# Tuning an antibody against ribosomal protein uL22

The target is uL22, a protein of the bacterial large ribosomal subunit: MEAIAKARYVRIGPRKLRRIREIVIGNEVNKAIQTLQSLPQKGAKILVKVLKSALSNARQKAGEEKMWKVKNLIIDEGPKLKRYRIAAMGRAVMIRKRTSHITVILEDIEGEK

The starting binder is an antibody Fv: VH: QVQLQESGPGLVKPSETLSLTCTVSGFPVSLHESHWVRQAPGKGLEWLGVIGITGFTHYNTPFTSRLTISVDTSKNQFSLKLSSVTAADTAVYYCARMDFSDDNHWGQGTLVTVSS VL: EIVLTQSPDFQSVTPKEKVTITCRASQSVSRNLHWYQQKPDQSPKLLIKHASTLVSGIPSRFSGSGSGTDFTLTINSLEAEDAATYYCQQDYSAELTFGQGTKLEIK

Folding the sequences together gives this model.
Amino acid sequence: MEAIAKARYVRIGPRKLRRIREIVIGNEVNKAIQTLQSLPQKGAKILVKVLKSALSNARQKAGEEKMWKVKNLIIDEGPKLKRYRIAAMGRAVMIRKRTSHITVILEDIEGEK
Amino acid sequence: QVQLQESGPGLVKPSETLSLTCTVSGFPVSLHESHWVRQAPGKGLEWLGVIGITGFTHYNTPFTSRLTISVDTSKNQFSLKLSSVTAADTAVYYCARMDFSDDNHWGQGTLVTVSS
Amino acid sequence: EIVLTQSPDFQSVTPKEKVTITCRASQSVSRNLHWYQQKPDQSPKLLIKHASTLVSGIPSRFSGSGSGTDFTLTINSLEAEDAATYYCQQDYSAELTFGQGTKLEIK
């Protein structure tokens, strides 16, 4: 049994997000959340939100007594977003910020032992 | 048990700002993407924009200068403001959760008429 | 912008027949294509997500196939209640788009 959550248009580059992926893969979801909450990176805070979203979906699907692990965390490159910054001489300069699409897949854990 | 409900004035005067609120129950609005879609009478569906879980917004290109989507997590609501409206903005407006990680959820829609 | 073109725009069909609706994307959307049913005065109802995944509670006579640019919604043995307008929708790009719609009527 799987539960999924996505966060699209996340304003963090895919490389930064992939660096923290191994911290969550295979862990029980509440432990993964606790670990990420102790980290200062913006990406960790966003992953906490996506994991909580996936856990909310899991509970709607199967109730609150099932335990879940992080089966996968997929990081896809999203579109670059237009930003404008005032440069020297008062001219507006367009810059493009990287975005990511995050997919979290939870899998139920059989047994409680 | 998941519900989305649009609310706001059904009549807006030309050149004014159309303002709608979507009230969400059954899930925290801050943990899912929140979308606005509209449908002019007898026409197809038109995606307007989204606000993501980080507060990031992305708008359909024709609306980038007129559209604002925002979220109020304390009320579990998200909102639409569309400025400088014309008769072409007359439509049924839907709020929706369209992340496809679980079931999709749509509001019932609210007709907004732009007329003097 | 990714344009989705549905075919046909309109089809009048006899109950129990097989109906096929196509959606062509102007560029690849991978499997990020979804199908909706909309009846008059109702909000759209999701039928198929990610090209081929049937949504819970949707009758098994509905199915979807395809990837990339060419997608198909199939209704095996059409029922009278299936009279509606059908839309494809992609979320591969940041700007979501819908097809123009296909209206099915029952004779």
């Amino acid at each position: 049994m799987e539960a999924i959550a996505k966060a699209r248009y996340v304003r963090i580059g895919p490389r930064k997000l992939r660096r923290i992926r191994e911290i969550v893969i295979g862990n029980e979801v509440n432990k993964a959340i606790q670990t990420l909450q102790s980290l200062p990176q913006k990406g960790a805070k966003i992953l906490v939100k996506v994991l909580k979203s996936a856990l909310s979906n899991a509970r709607q699907k199967a109730g609150e007594e099932k335990m879940w692990k992080v089966k996968n965390l997929i990081i896809d490159e999203g579109p670059k977003l237009k930003r404008y910054r005032i440069a020297a001489m008062g001219r507006a300069v367009m810059i493009r910020k990287r975005t990511s699409h995050i997919t979290v897949i939870l899998e139920d854990i059989e047994g409680e032992k | 048990q998941v519900q989305l409900q649009e609310s706001g004035p059904g009549l807006v005067k030309p050149s004014e700002t159309l303002s709608l609120t979507c009230t969400v129950s059954g899930f925290p609005v801050s943990l899912h993407e929140s979308h606005w879609v509209r449908q002019a009478p007898g026409k197809g569906l038109e995606w307007l924009g989204v606000i993501g879980i980080t507060g990031f917004t992305h708008y359909n290109t024709p609306f980038t200068s007129r559209l604002t989507i925002s979220v109020d997590t304390s009320k579990n609501q998200f909102s639409l403001k569309l400025s400088s409206v014309t008769a072409a903005d007359t439509a049924v407006y839907y709020c929706a959760r369209m992340d496809f990680s679980d079931d999709n959820h749509w509001g019932q829609g609210t007709l907004v008429t732009v007329s003097s | 912008e990714i344009v989705l073109t549905q075919s046909p725009d309109f089809q009048s069909v006899t109950p129990k027949e097989k109906v096929t609706i196509t959606c062509r994307a102007s560029q690849s959307v991978s499997r990020n294509l979804h199908w909706y049913q909309q009846k008059p005065d109702q909000s759209p109802k999701l039928l198929i997500k990610h090209a081929s995944t049937l949504v819970s509670g949707i009758p098994s006579r509905f199915s979807g196939s395809g990837s990339g640019t060419d997608f198909t919604l199939t209704i095996n043995s059409l029922e009278a209640e299936d009279a509606a307008t059908y839309y494809c929708q992609q979320d591969y790009s940041a700007e979501l788009t819908f097809g123009q719609g296909t209206k099915l009527e029952i004779k």

The site has a strand side, made of target residues I4 to V10 and L81, with R11 in an adjoining loop. Its helical side presents I46, K49, V50, K52, S53, S56, N57 and Q60.

Binder residues are marked VH or VL, and unmarked residues belong to the target. Numbering runs sequentially along each chain, with no antibody scheme. Each round edits the template, meaning the best design so far. All structures and outcomes here come from computation, and none has been measured in an assay.

## Round 1: What do VH F56N, VL H50W and VL D91W do together?

Prediction: a large loss, so the starting design stays the template.

In that design, VH F56 rests against Y9 and L81, VL H50 hydrogen bonds to K6, and VL D91 forms a salt bridge with R8. The variant cannot be placed reliably on the target. Trading two polar partners for bulky tryptophans may be costly, but no single edit can be blamed.

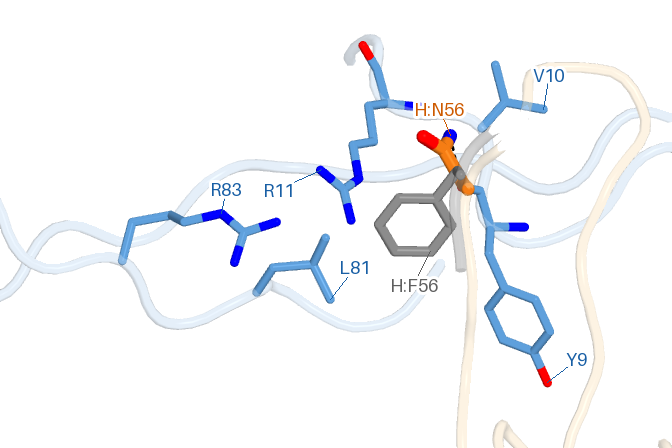
VH F56N near Y9, R11 and L81, with the old side chain in gray, the new one in orange and target residues in blue. The close-ups each come from a single predicted structure, whose polar contacts are dashed; the text follows the consensus of the predictions, so the two can differ.

## Round 2: How does VH F56E fare?

Prediction: a gain, and this variant becomes the template.

This CDR-H2 position gives up its contacts with Y9 and L81 and lies against R11 instead. A negative side chain beside a positive arginine plausibly suits the spot better than an aromatic ring does.

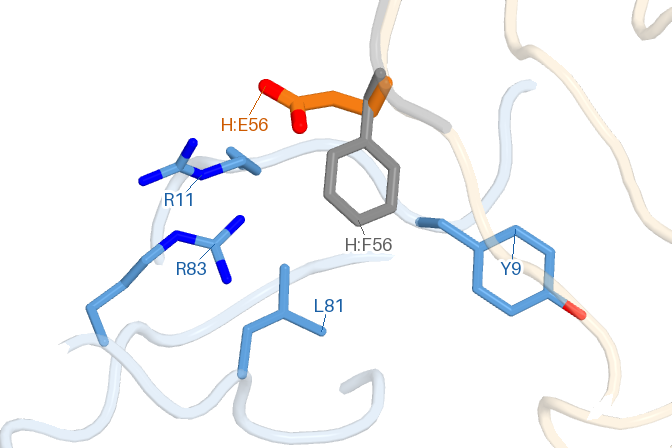
VH F56E with target residues Y9, R11, L81 and R83.

## Round 3: What about VH H32F, VH T57P and VL A94W?

Prediction: the combination is expected to hurt, and it is set aside.

VH F32 reaches N57, where the histidine had no stable partner, while VH position 57 stays out of contact. VL W94 keeps the alanine's backbone hydrogen bond and packing with Y9 and adds P79. Elsewhere, VH E33 meets A7 and VH H58 meets Y9. These added contacts do not explain the loss.

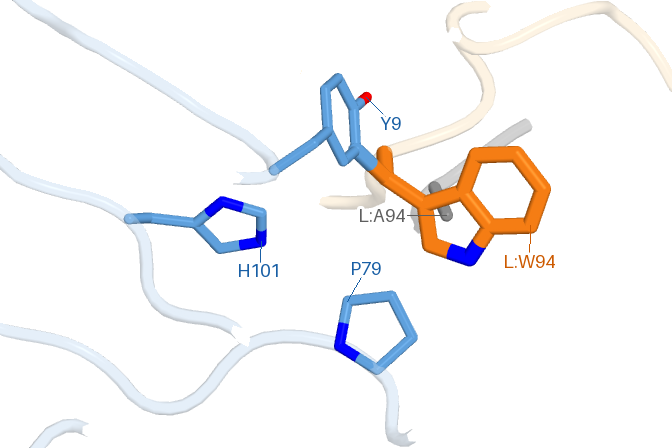
VL A94W beside Y9, P79 and H101 of the target.

## Round 4: What if VH H32F and VL A94W come with VH S30D?

Prediction: a gain, and all three edits enter the template.

VH S30 had no lasting contact, but the aspartate forms a salt bridge with K49. VL W94 holds on to Y9 and extends over P79 and L81. VH F32 finds no steady partner, and VH E33 loses its salt bridge with R8.

Relative to round 3, this variant adds VH S30D and omits VH T57P. The new charge pair is an attractive explanation, though either difference could matter.

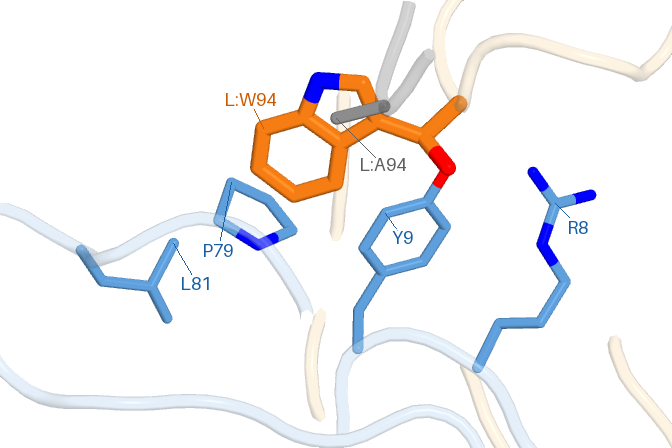
VL A94W among R8, Y9, P79 and L81.

## Round 5: What follows from VH L31Q, VL D91W and VL W94K?

Prediction: a large loss, leaving the template unchanged.

VH L31 normally sits against K52 and S53, VL D91 pairs with R8, and VL W94 covers Y9, P79 and L81. With all three replaced, no trustworthy pose emerges. The set removes nonpolar surface and an acid while adding positive charge near a basic strand, any of which could contribute.

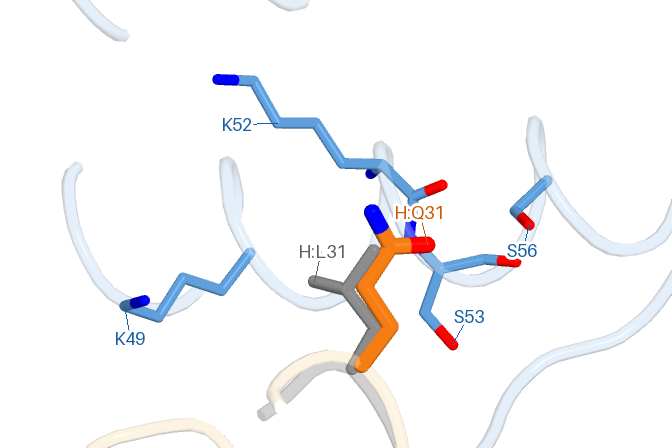
VH L31Q alongside K49, K52, S53 and S56.

## Round 6: How do VH R97A, VL Y92W and VL S93I play out?

Prediction: they are expected to hurt badly, and none is kept.

In the template, VH R97 hydrogen bonds to N57, while VL Y92 grazes R8 and VL S93 grazes R8 and Y9. The variant's placement is uncertain. Alanine cannot make the arginine's side-chain bond, and larger CDR-L3 residues may crowd the strand, but these effects cannot be separated.

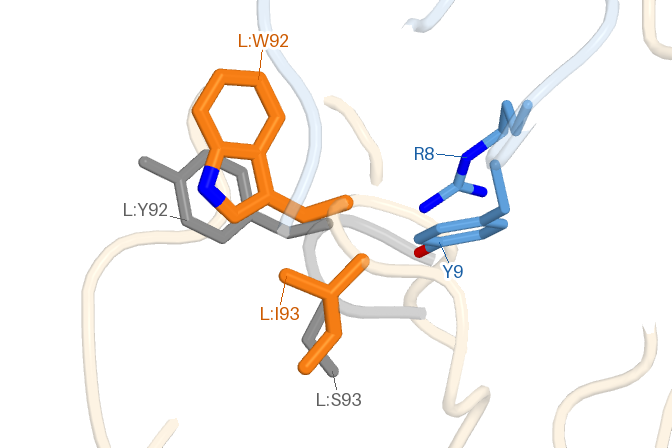
VL Y92W and VL S93I near R8 and Y9, overlaid on the template's pose.

## Round 7: What does VH S101I change?

Prediction: this edit is expected to help, and it is carried forward.

The CDR-H3 serine touched I4 and hydrogen bonded to its backbone. Isoleucine gives up that bond and nestles against both I4 and A5, suggesting that this end of the strand rewards nonpolar packing. VH F27 also gains contacts with N57 and Q60, so some of the benefit may be indirect.

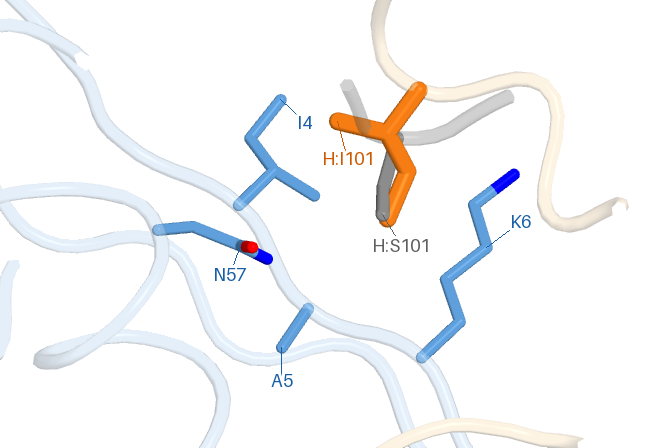
VH S101I with I4, A5, K6 and N57.

## Round 8: Where do VH F27Y, VH E33D and VH T57P lead?

Prediction: a gain, and the template takes all three.

VH F27 lay against S56, N57 and Q60, whereas the tyrosine only brushes S56. Meanwhile VH F32 settles onto S53, S56 and N57. VH E33, which in the outgoing template again has a salt bridge with R8 and also bonds to its backbone, becomes a shorter acid with no stable contact.

VH position 57 skims R11 before and after. VH T54 leaves I46, and VH E56 loses a hydrogen bond to the R11 backbone. The seating of VH F32 may outweigh these losses, but no edit can be credited alone.

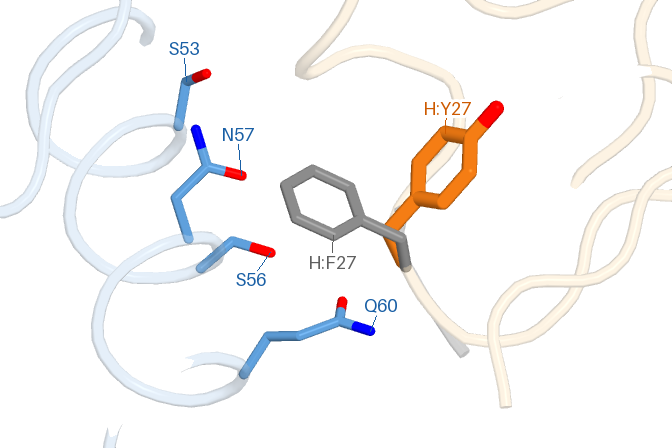
VH F27Y near S53, S56, N57 and Q60.

## Round 9: What is the effect of VL N32Y?

Prediction: a loss, so the asparagine stays.

Neither side chain at this CDR-L1 position makes a persistent contact with the target, which leaves the result unexplained.

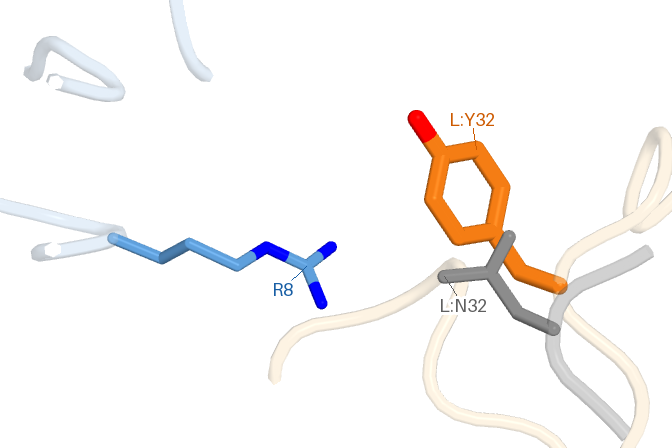
VL N32Y shown with target residue R8.

## Round 10: How does VH Y27Q compare?

Prediction: glutamine is expected to hurt, and the template keeps its tyrosine.

Locally the edit looks appealing, since a glancing touch on S56 becomes hydrogen bonds to S56 and N57 plus packing against Q60. However, VH F32 loses its contacts with S53, S56 and N57. The two binder positions appear to compete for this stretch of helix, and the ring may be the more useful occupant.

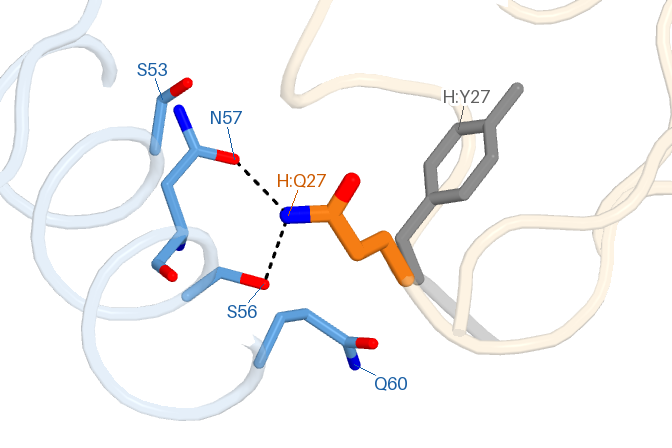
VH Y27Q beside S53, S56, N57 and Q60.

## Round 11: What happens with VH D30G?

Prediction: a loss, and the aspartate is retained.

Glycine removes the salt bridge with K49 and makes no steady contact of its own, although VH I53 picks up V50. This single edit supports the idea that the charge pair mattered in round 4. Glycine may also loosen the loop.

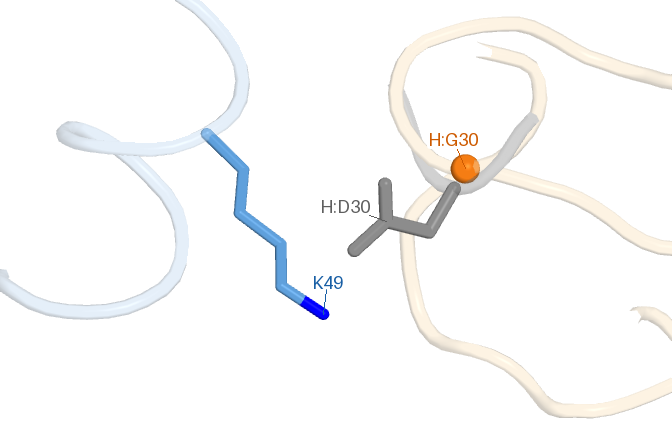
VH D30G next to target residue K49.

## Round 12: What comes of VH R97S, VL S93L and VL W94I?

Prediction: a large loss, and the template stands.

The edits replace the arginine bonded to N57, a serine lightly touching R8 and Y9, and the tryptophan lying on Y9 and L81. The resulting complex is too uncertain to read. As in round 6, VH R97 and VL S93 change together, so their separate importance is unknown.

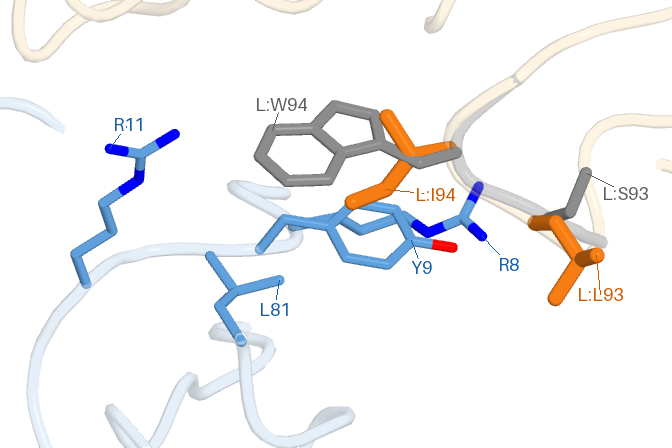
VL W94I and VL S93L near R8, Y9, R11 and L81, superimposed on the template's pose.

## Round 13: And what about VL N32W?

Prediction: it is expected to hurt greatly and is dropped.

Unlike asparagine, tryptophan reaches I4 and K6, and the binder shifts on the target. VH D33 gains contacts with A7 and R8. In exchange, VH L31 loses its backbone hydrogen bond to S53, VH F32 leaves S56, and VH E56 loses the salt bridge it makes with R11 in the template. The new contacts seem to come at the cost of a better overall fit.

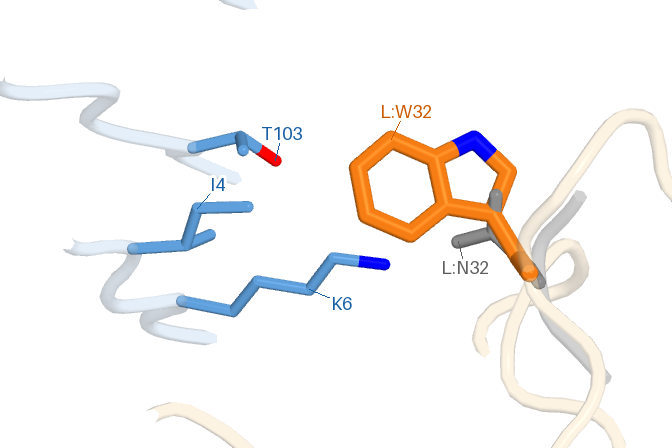
VL N32W with I4, K6 and T103, the template binder laid onto the variant's pose.

## Round 14: What do VH D30Y, VH L31Q and VL S93F bring?

Prediction: a large loss, so none is adopted.

VH D30 supplied the salt bridge with K49, VH L31 lay along K49, K52 and S53, and VL S93 skirted R8 and Y9. No dependable arrangement is found for the variant. Disturbing neighboring helix contacts is a plausible cause, though the added bulk in VL could contribute.

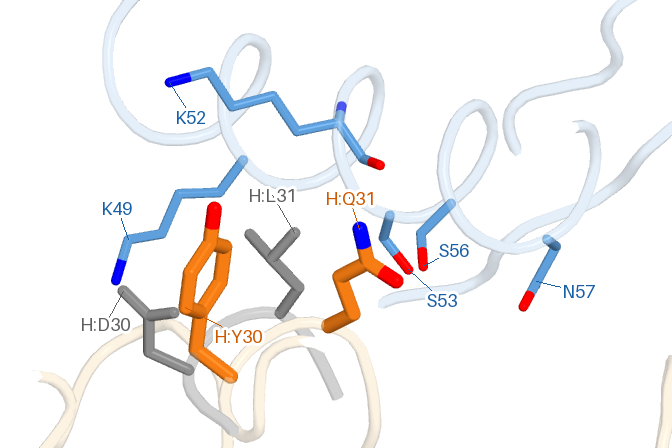
VH L31Q and VH D30Y by K49, K52 and S53, drawn on the template's pose.

## Round 15: How does the design respond to VH G26Y, VH L31Q and VH I53Q?

Prediction: a large loss, and the template remains as it is.

Beforehand, VH G26 just reaches Q60, VH L31 rests on the helix, and VH I53 spans A7 and K49, with a backbone hydrogen bond to the latter. The new contacts cannot be assigned with confidence. Polar glutamines may be poor substitutes for these nonpolar side chains. Every set containing VH L31Q gives a large predicted loss, but that edit is never tested alone.

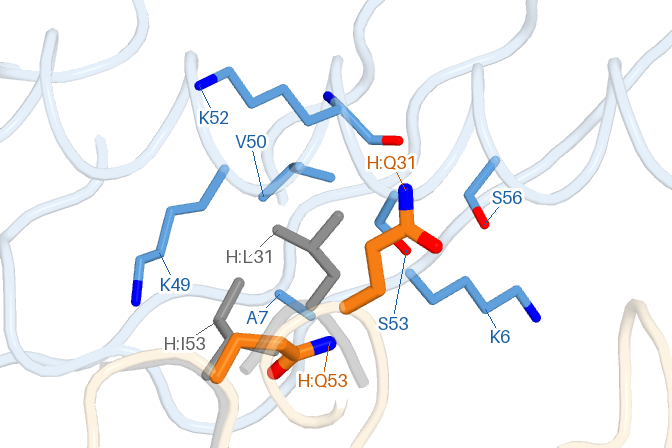
VH L31Q and VH I53Q near A7, K49, K52 and S53, placed on the template's pose.

## Which design comes out ahead?

The best design is the template from round 8: VH: QVQLQESGPGLVKPSETLSLTCTVSGYPVDLFDSHWVRQAPGKGLEWLGVIGITGEPHYNTPFTSRLTISVDTSKNQFSLKLSSVTAADTAVYYCARMDFIDDNHWGQGTLVTVSS VL: EIVLTQSPDFQSVTPKEKVTITCRASQSVSRNLHWYQQKPDQSPKLLIKHASTLVSGIPSRFSGSGSGTDFTLTINSLEAEDAATYYCQQDYSWELTFGQGTKLEIK

It carries VH F27Y, S30D, H32F, E33D, F56E, T57P and S101I, together with VL A94W. It shows a large predicted gain over the start, and its interface is modelled with confidence.

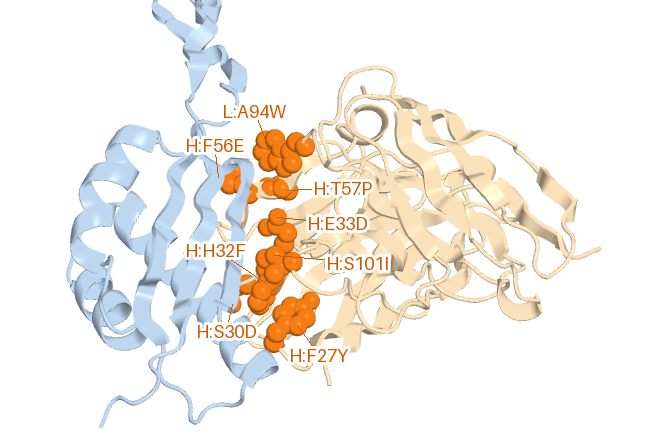
The final complex, with the target in pale blue, the binder in pale orange and side chains that differ from the start as orange spheres.

## What does uL22 want from a binder?

The predictions favor acids facing the target's basic residues: VH D30 at K49, VH E56 at R11 and VL D91 at R8. Single edits support the first two, while VL D91 changes only in combinations.

They also favor nonpolar packing, most clearly from VH I101 on I4 and A5. With less direct evidence, they point to aliphatic side chains at VH L31 on the helix and VH I53 between A7 and K49, and to aromatic rings at VH F32 on S53, S56 and N57 and VL W94 on Y9 and L81. A hydrogen bond from VH R97 to N57, and backbone bonds from CDR-L3 to R8 and Y9, complete the modelled interface.

The predictions argue against large aromatics at VL position 32, glutamine at VH position 27, and stripping several of these core contacts at once. An added contact is best judged by what happens to the rest of the interface when it forms.